Nanobody replacements against a Haliotis glutaredoxin-3-like protein

A tryptophan in a loop is the most distinctive residue of this site on a glutaredoxin-3-like protein from abalone (Haliotis). Nearby, strand and helix residues mix aliphatic side chains with acidic ones. All structures and binding outcomes here are computed predictions, and none comes from an experiment.

Target sequence: MAPGGLCGRTGSNSHRTGIIKAMFPRLKQLVKKATVMLFMKGQPDAPRCGFSKTTVAILGETGVKYDTFDILSDNEVRQGLKTFSNWPTYPQLYVNGELIGGLDIIKELKESGELESTLKGDN

Starting nanobody: EVQLVESGGGVVQPGGSLRLSCVASRIDISGRIMAWYRQTPGNQRDWLATIWSETNIRYADSVKGRFTVSRDNAKNTVYLQMNSLRPEDTALYYCRDFNQDYWGQGTLVTVSS

Computed backbone of the complex, before any changes:
């Protein structure tokens, strides 16, 4: 495994940049797969990260239906969404194909009483 | 280094208006999730508003209807228009880039008669 110090530096990075851009049509479809789409580590019944677990718990309290994608199952999606959305961390929550953010924003929306309306696409 | 610099704060009477600016450097705010917060001494920062796009903006109940967030991507600037100001709006106002978790240093708003 590569050490953490040199990942992503090579002459072949021009090919990786092209590969990531070629993924954008797929990523556009994935973020619109459901009205509320959560990209997380693991699955709702088996989250693999505390941030993902907390997010699932919060979304579950709303009763709003959502779908998920386990980014640990597909590294091209995992890396591609960071570039696609300019958002470096998971979970990532999308509503109607637009990034809402991660756990911090979800907590802010919950505390302000705006989370359910945001999930339904009301503005 | 990335900087967010707030300006436009000052002293205003109750019922008055101010417009705050947050100018970003070394990042492009286009497509970024930007927010405004405020803080009084001894308290946590209070969330006020987040802008995802010109058509997707959320406000805290305490400022809804009085404050308006906008952005000008050509000037790399986020604005907070504050109307009908009250003494309880007195605070240090911060902007935030959620994408990279950058914060400005704040601009002081004082509402007093």
């Amino acid at each position: 495994m590569a050490p953490g110090g040199l990942c992503g530096r090579t002459g072949s990075n021009s090919h990786r940049t092209g590969i990531i851009k070629a993924m954008f049509p797929r990523l556009k479809q994935l973020v619109k797969k459901a009205t509320v789409m959560l990209f997380m580590k693991g699955q709702p019944d088996a989250p693999r990260c505390g941030f993902s677990k907390t997010t699932v718990a919060i979304l579950g309290e709303t009763g709003v239906k959502y779908d998920t994608f386990d980014i640990l199952s597909d590294n091209e999606v995992r890396q591609g969404l960071k570039t696609f959305s300019n958002w470096p961390t998971y979970p990532q929550l999308y509503v109607n194909g637009e990034l809402i953010g991660g756990l911090d924003i979800i907590k802010e929306l919950k505390e302000s009483g705006e989370l359910e309306s945001t999930l339904k696409g009301d503005n | 280094e990335v900087q967010l610099v707030e300006s436009g704060g000052g002293v205003v009477q109750p019922g008055g208006s101010l417009r705050l600016s947050c100018v970003a450097s070394r990042i492009d705010i286009s497509g970024r999730i930007m927010a405004w917060y405020r803080q009084t001494p001894g308290n946590q920062r209070d969330w006020l508003a987040t802008i995802w796009s010109e058509t997707n903006i959320r406000y805290a109940d305490s400022v809804k209807g009085r404050f308006t967030v906008s952005r000008d991507n050509a000037k790399n600037t986020v604005y907070l228009q504050m109307n009908s100001l009250r003494p309880e709006d007195t605070a240090l106002y911060y902007c935030r880039d959620f994408n990279q978790d950058y914060w400005g240093q704040g601009t002081l708003v004082t509402v007093s008669s």

Numbering is sequential along each chain and follows no antibody scheme. Every replacement is in the binder, and each mutant is compared with the template, the best design so far.

Q: What does I33->S/I57->L do to the starting design?

A: Predicted affinity decreases. Binder I33, in CDR1, rests against target W87, L99 and I105, while I57, in CDR2, only grazes target N123. The mutant has no reliable pose. Small, polar serine probably covers the hydrophobic patch poorly, though neither replacement is tested alone.

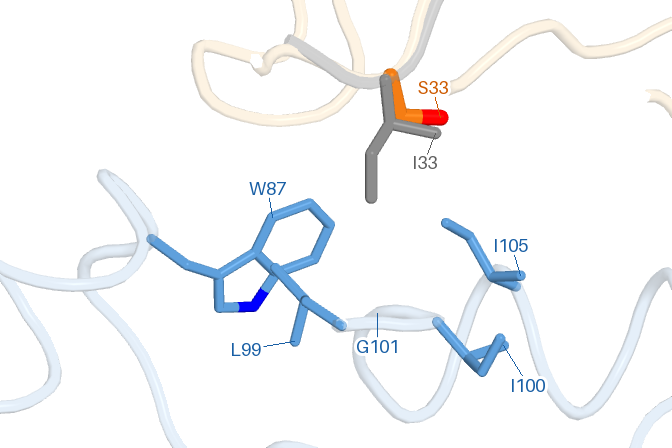
I33->S overlaid on the template's pose near target W87, L99 and I105, with the old side chain gray, the new one orange and target residues blue. Only one of the repeated predictions is pictured each time, with dashes for its possible hydrogen bonds; the description keeps to bonds found in a majority of the models.

Q: How does I33->M/R58->Q fare?

A: It is disfavored by the calculation. Binder R58, in CDR2, forms a salt bridge with target E114 and hydrogen bonds to S117, T118 and the D122 backbone. Glutamine lacks the charge, and methionine changes the shape at position 33. With the pose uncertain, either could be responsible.

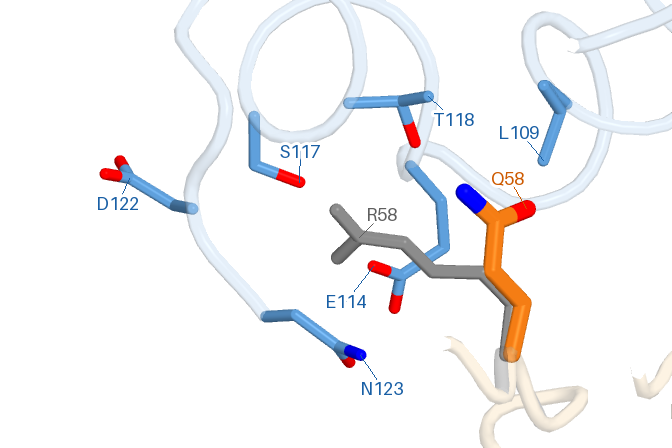
R58->Q on the template's pose, near target E114, S117, T118 and D122.

Q: What follows from W52->F in CDR2?

A: It is predicted to diminish binding. Binder W52 lies against target I100 and L109 and hydrogen-bonds to the L99 and I100 backbone. The mutant cannot be placed confidently, plausibly because phenylalanine is smaller and lacks the indole NH.

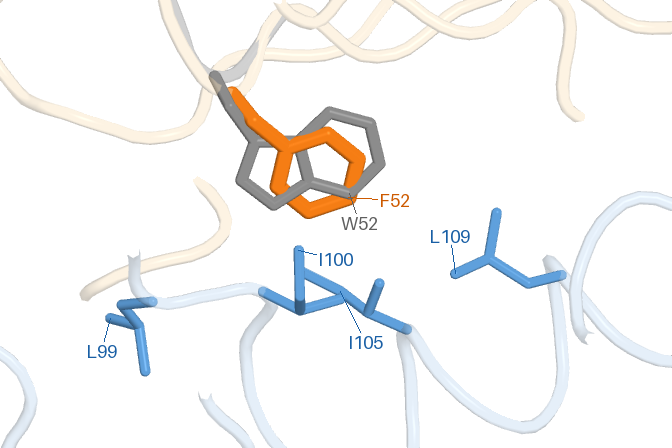
W52->F on the template's pose, beside target L99, I100 and L109.

Q: What about N56->R/Q100->E?

A: Predicted affinity increases, and this mutant becomes the template. Binder N56, in CDR2, only brushes target E98 and I100. The longer, positive arginine forms a salt bridge with E98, leans on I100 and hydrogen-bonds to the target's D122 backbone. It is the likelier contributor, since binder E100, in CDR3, makes no lasting contact. Elsewhere, binder R58 gains packing against target E114, and binder W52 loses its bond to target L99.

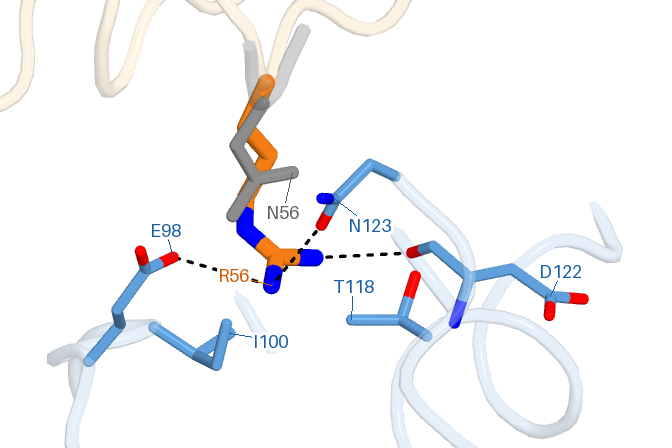
N56->R with target E98, I100 and D122.

Q: How does R56->N/E100->S compare?

A: It is far inferior by the score, and no dependable pose emerges. Binder E100 has no steady contact to lose, so the likelier cost is the salt bridge from binder R56 to target E98.

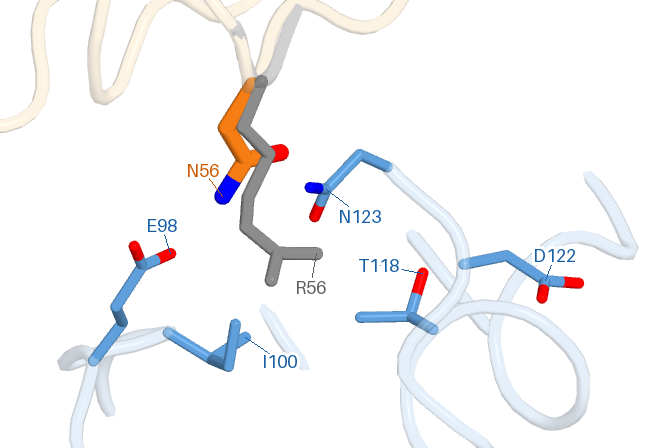
R56->N on the template's pose, near target E98, I100 and D122.

Q: What is the effect of R58->Q/N99->R?

A: The mutant is much less likely to bind, by the model. Glutamine gives up the salt bridge to target E114. In CDR3, bulky arginine replaces an asparagine that hydrogen-bonds to the target's N86 backbone and touches W87. The pose is unresolved, and both changes may matter.

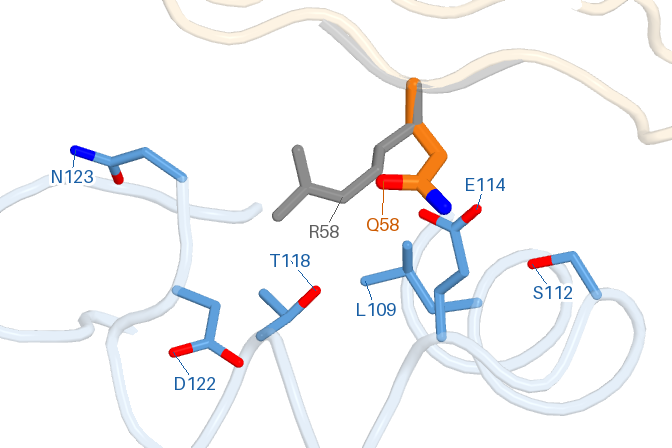
R58->Q on the template's pose, near target E114, D122 and N123.

Q: Where does T55->V/R58->K stand?

A: It is favored by the calculation, and both replacements carry forward. Binder K58 keeps the salt bridge to target E114, adds packing against L109 and bonds to the backbone of N123 instead of D122. Binder position 55, in CDR2, skims target N123 before and after. Lysine may fit better while preserving the charge, but valine's share is unknown.

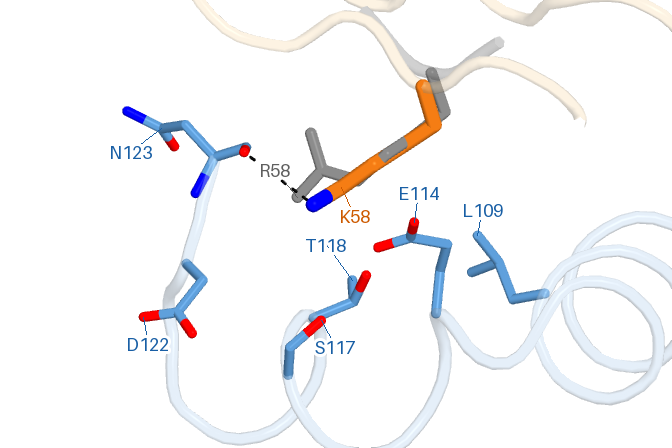
R58->K with target L109, E114, D122 and N123.

Q: What happens with K58->R/N99->Q?

A: Predicted affinity decreases. Binder R58 still pairs with target E114 and adds a hydrogen bond to T118. Binder Q99, one carbon longer than asparagine, touches target N86 and W87 but loses the backbone hydrogen bond, and binder R56 loses a bond to target N123. These losses may outweigh the gains.

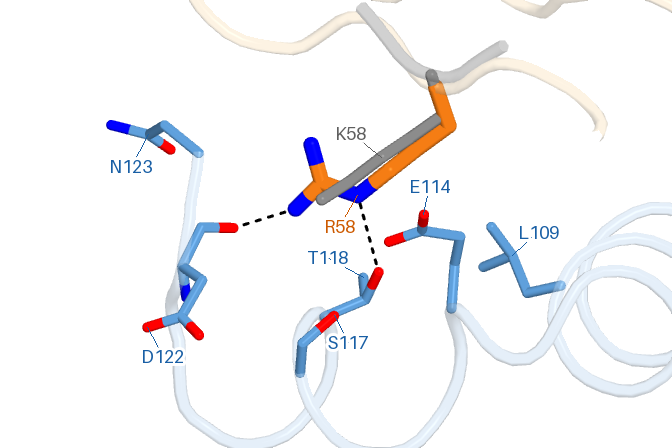
K58->R with target L109, E114, T118 and D122.

Q: And Y59->T/R96->V?

A: This pair is strongly disfavored by the calculation and yields no trustworthy pose. Binder Y59, in CDR2, hardly reaches target E114, whereas R96, in CDR3, forms a salt bridge with target D104. Valine cannot supply that charge, which is the more evident loss.

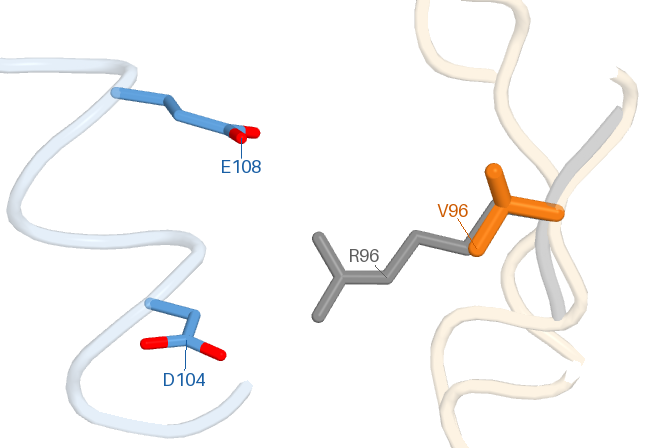
R96->V on the template's pose, near target D104 and E108.

Q: What does F98->Y/N99->D do in CDR3?

A: It is predicted to diminish binding greatly. Binder F98 sits against target W87 and I105, and tyrosine adds a hydroxyl there. Aspartate puts a negative charge in place of the amide that bonds to target N86. Without a credible pose, the two effects are hard to separate.

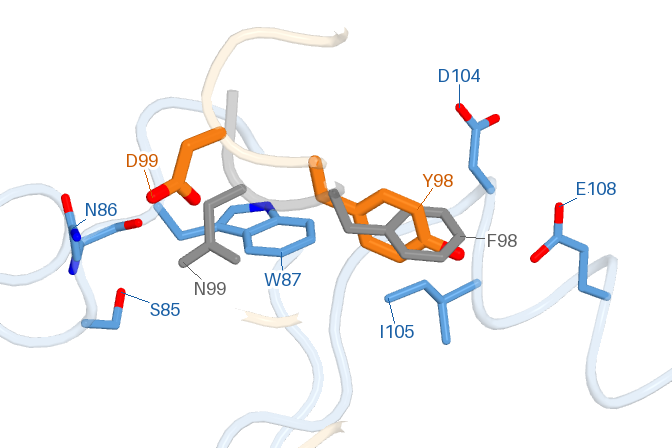
F98->Y/N99->D on the template's pose, near target N86, W87 and I105.

Q: How does R56->N/K58->R turn out?

A: By the score it is far inferior, and its placement is uncertain. Binder position 58 stays positive, while position 56 loses the charge and reach that engage target E98, D122 and N123. That points toward position 56 without isolating it.

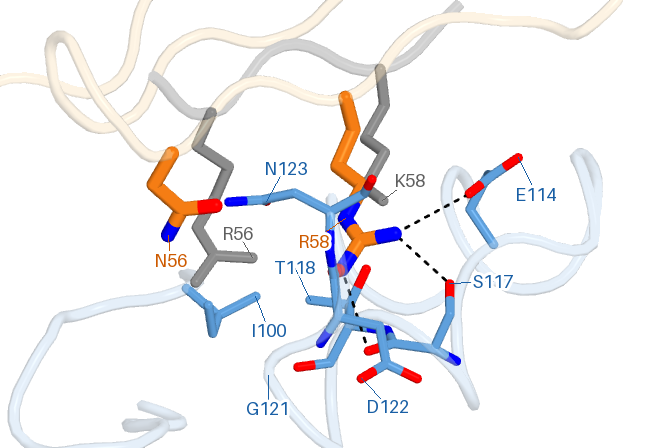
R56->N/K58->R with target I100, E114, D122 and N123.

Q: What does R56->G do alone?

A: Predicted affinity decreases sharply, with no convincing pose. Glycine has no side chain to pair with target E98 or cover I100, and it may also loosen CDR2. This single replacement shows that the modelled interface depends on binder R56.

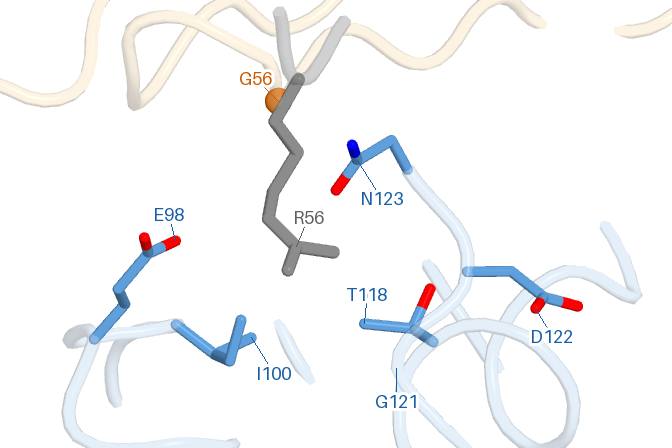
R56->G on the template's pose, near target E98, I100 and N123.

Q: What does F98->H do alone?

A: It is predicted to boost binding greatly, and the mutant becomes the template. Histidine meets the same target residues as phenylalanine, W87 and I105, so the contacts do not explain the gain. A smaller, more polar ring might suit a spot bordered by target D104 and E108.

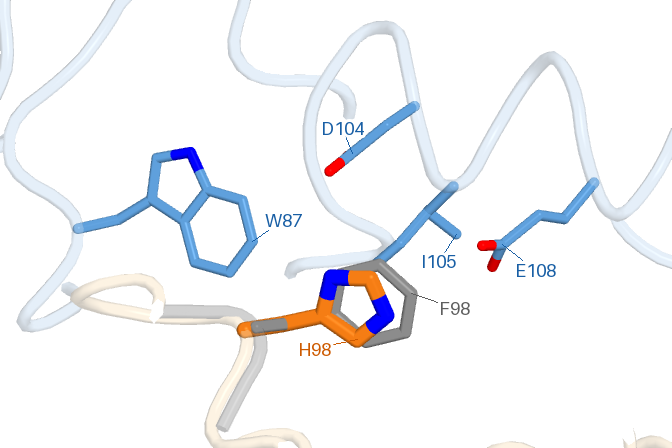
F98->H with target W87, D104, I105 and E108.

Q: How does N99->D fare by itself?

A: The model makes it much less likely to bind and gives no firm pose. Aspartate matches asparagine in size, but its side chain cannot donate a hydrogen bond to the target's N86 backbone. The position seems to need a short, neutral donor, which also fits the glutamine and arginine mutants.

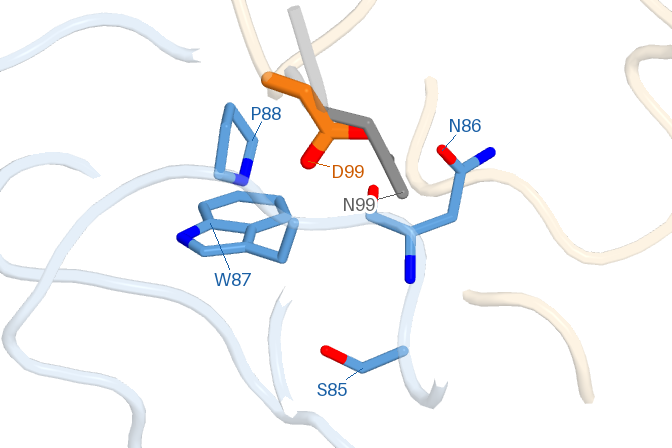
N99->D on the template's pose, beside target N86 and W87.

Q: What comes of M34->T in CDR1?

A: Predicted affinity is essentially unchanged, and the template keeps methionine. Neither side chain makes a persistent contact with the target, which probably explains the indifference.

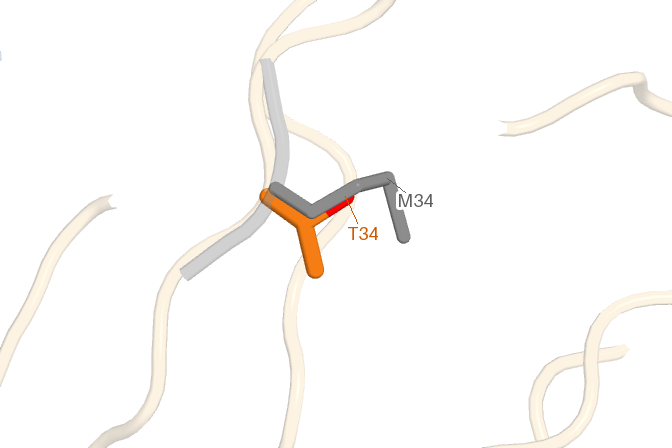
M34->T, with no target residue close enough to be drawn.

Q: What is the result of V55->N/H98->W?

A: The calculation strongly disfavors it. Binder position 55 still just brushes target N123. Binder W98 keeps contact with target W87 and I105 and spreads onto D104 and E108. More contact need not help: the large ring may crowd these carboxylates or shield them from water, although position 55 could contribute too.

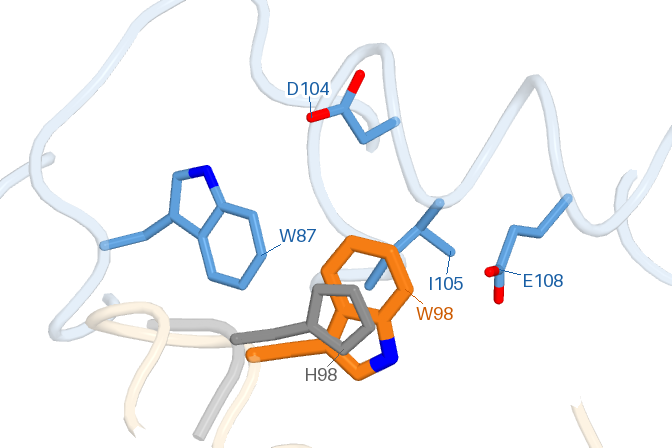
H98->W with target W87, D104, I105 and E108.

Q: How does I33->L/I57->D compare?

A: It is far inferior by the score. Binder L33 touches target I100 in place of W87, L99 and I105, suggesting that isoleucine's branching matters as well as its hydrophobicity. Binder D57 scarcely meets target N123, but it brings negative charge toward an acidic surface and may share the blame.

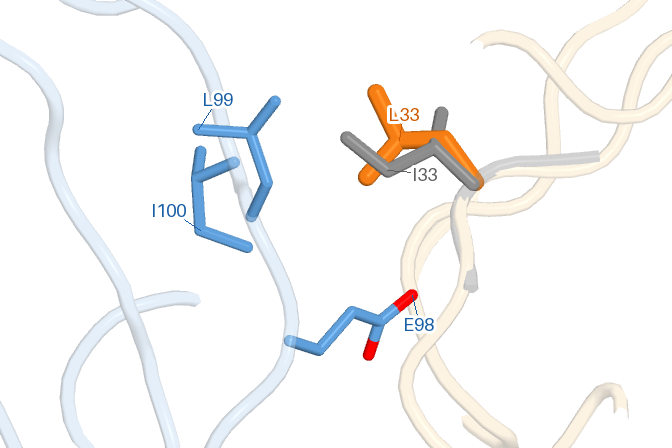
I33->L, with the old binder laid onto the new pose, near target E98, L99 and I100.

The best design overall carries T55->V/N56->R/R58->K/F98->H/Q100->E. It is far superior to the start by the score, and its interface is predicted with confidence.

Final sequence: EVQLVESGGGVVQPGGSLRLSCVASRIDISGRIMAWYRQTPGNQRDWLATIWSEVRIKYADSVKGRFTVSRDNAKNTVYLQMNSLRPEDTALYYCRDHNEDYWGQGTLVTVSS

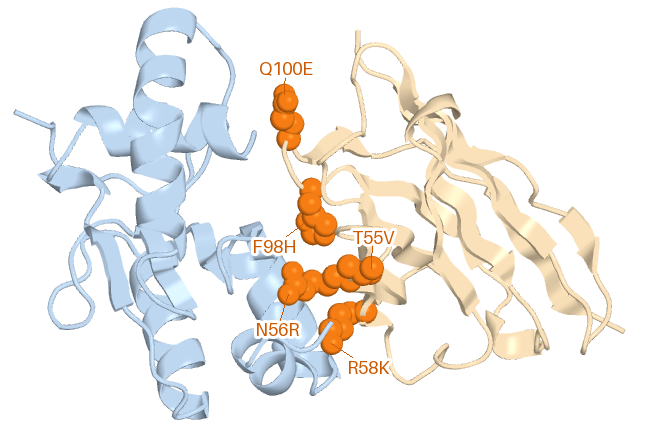
The whole final complex, with the target pale blue, the binder pale orange and side chains that differ from the start as orange spheres.

The predictions favor a binder that fits the target's hydrophobic patch closely and meets the surrounding acids with positive charges. On the patch, binder I33 covers target W87, L99 and I105, and binder W52 supplies a broad ring and a hydrogen bond to the target's I100 backbone. Beside target W87, the preferred binder residues are a compact histidine at 98 and an asparagine at 99 that bonds to the target's N86 backbone.

Around the patch, binder R56 pairs with target E98, binder K58 and K64 with target E114, and binder R96 with target D104. The binder's framework residues Y37 and W47 also meet target E108, though they, like K64, are never varied. The calculations argue most directly against stripping the side chain from binder position 56, shrinking the ring at 52 or placing an acid at 99. More tentatively, since the evidence comes from paired replacements, they disfavor reshaping 33, neutralizing 58 or 96, and enlarging 98.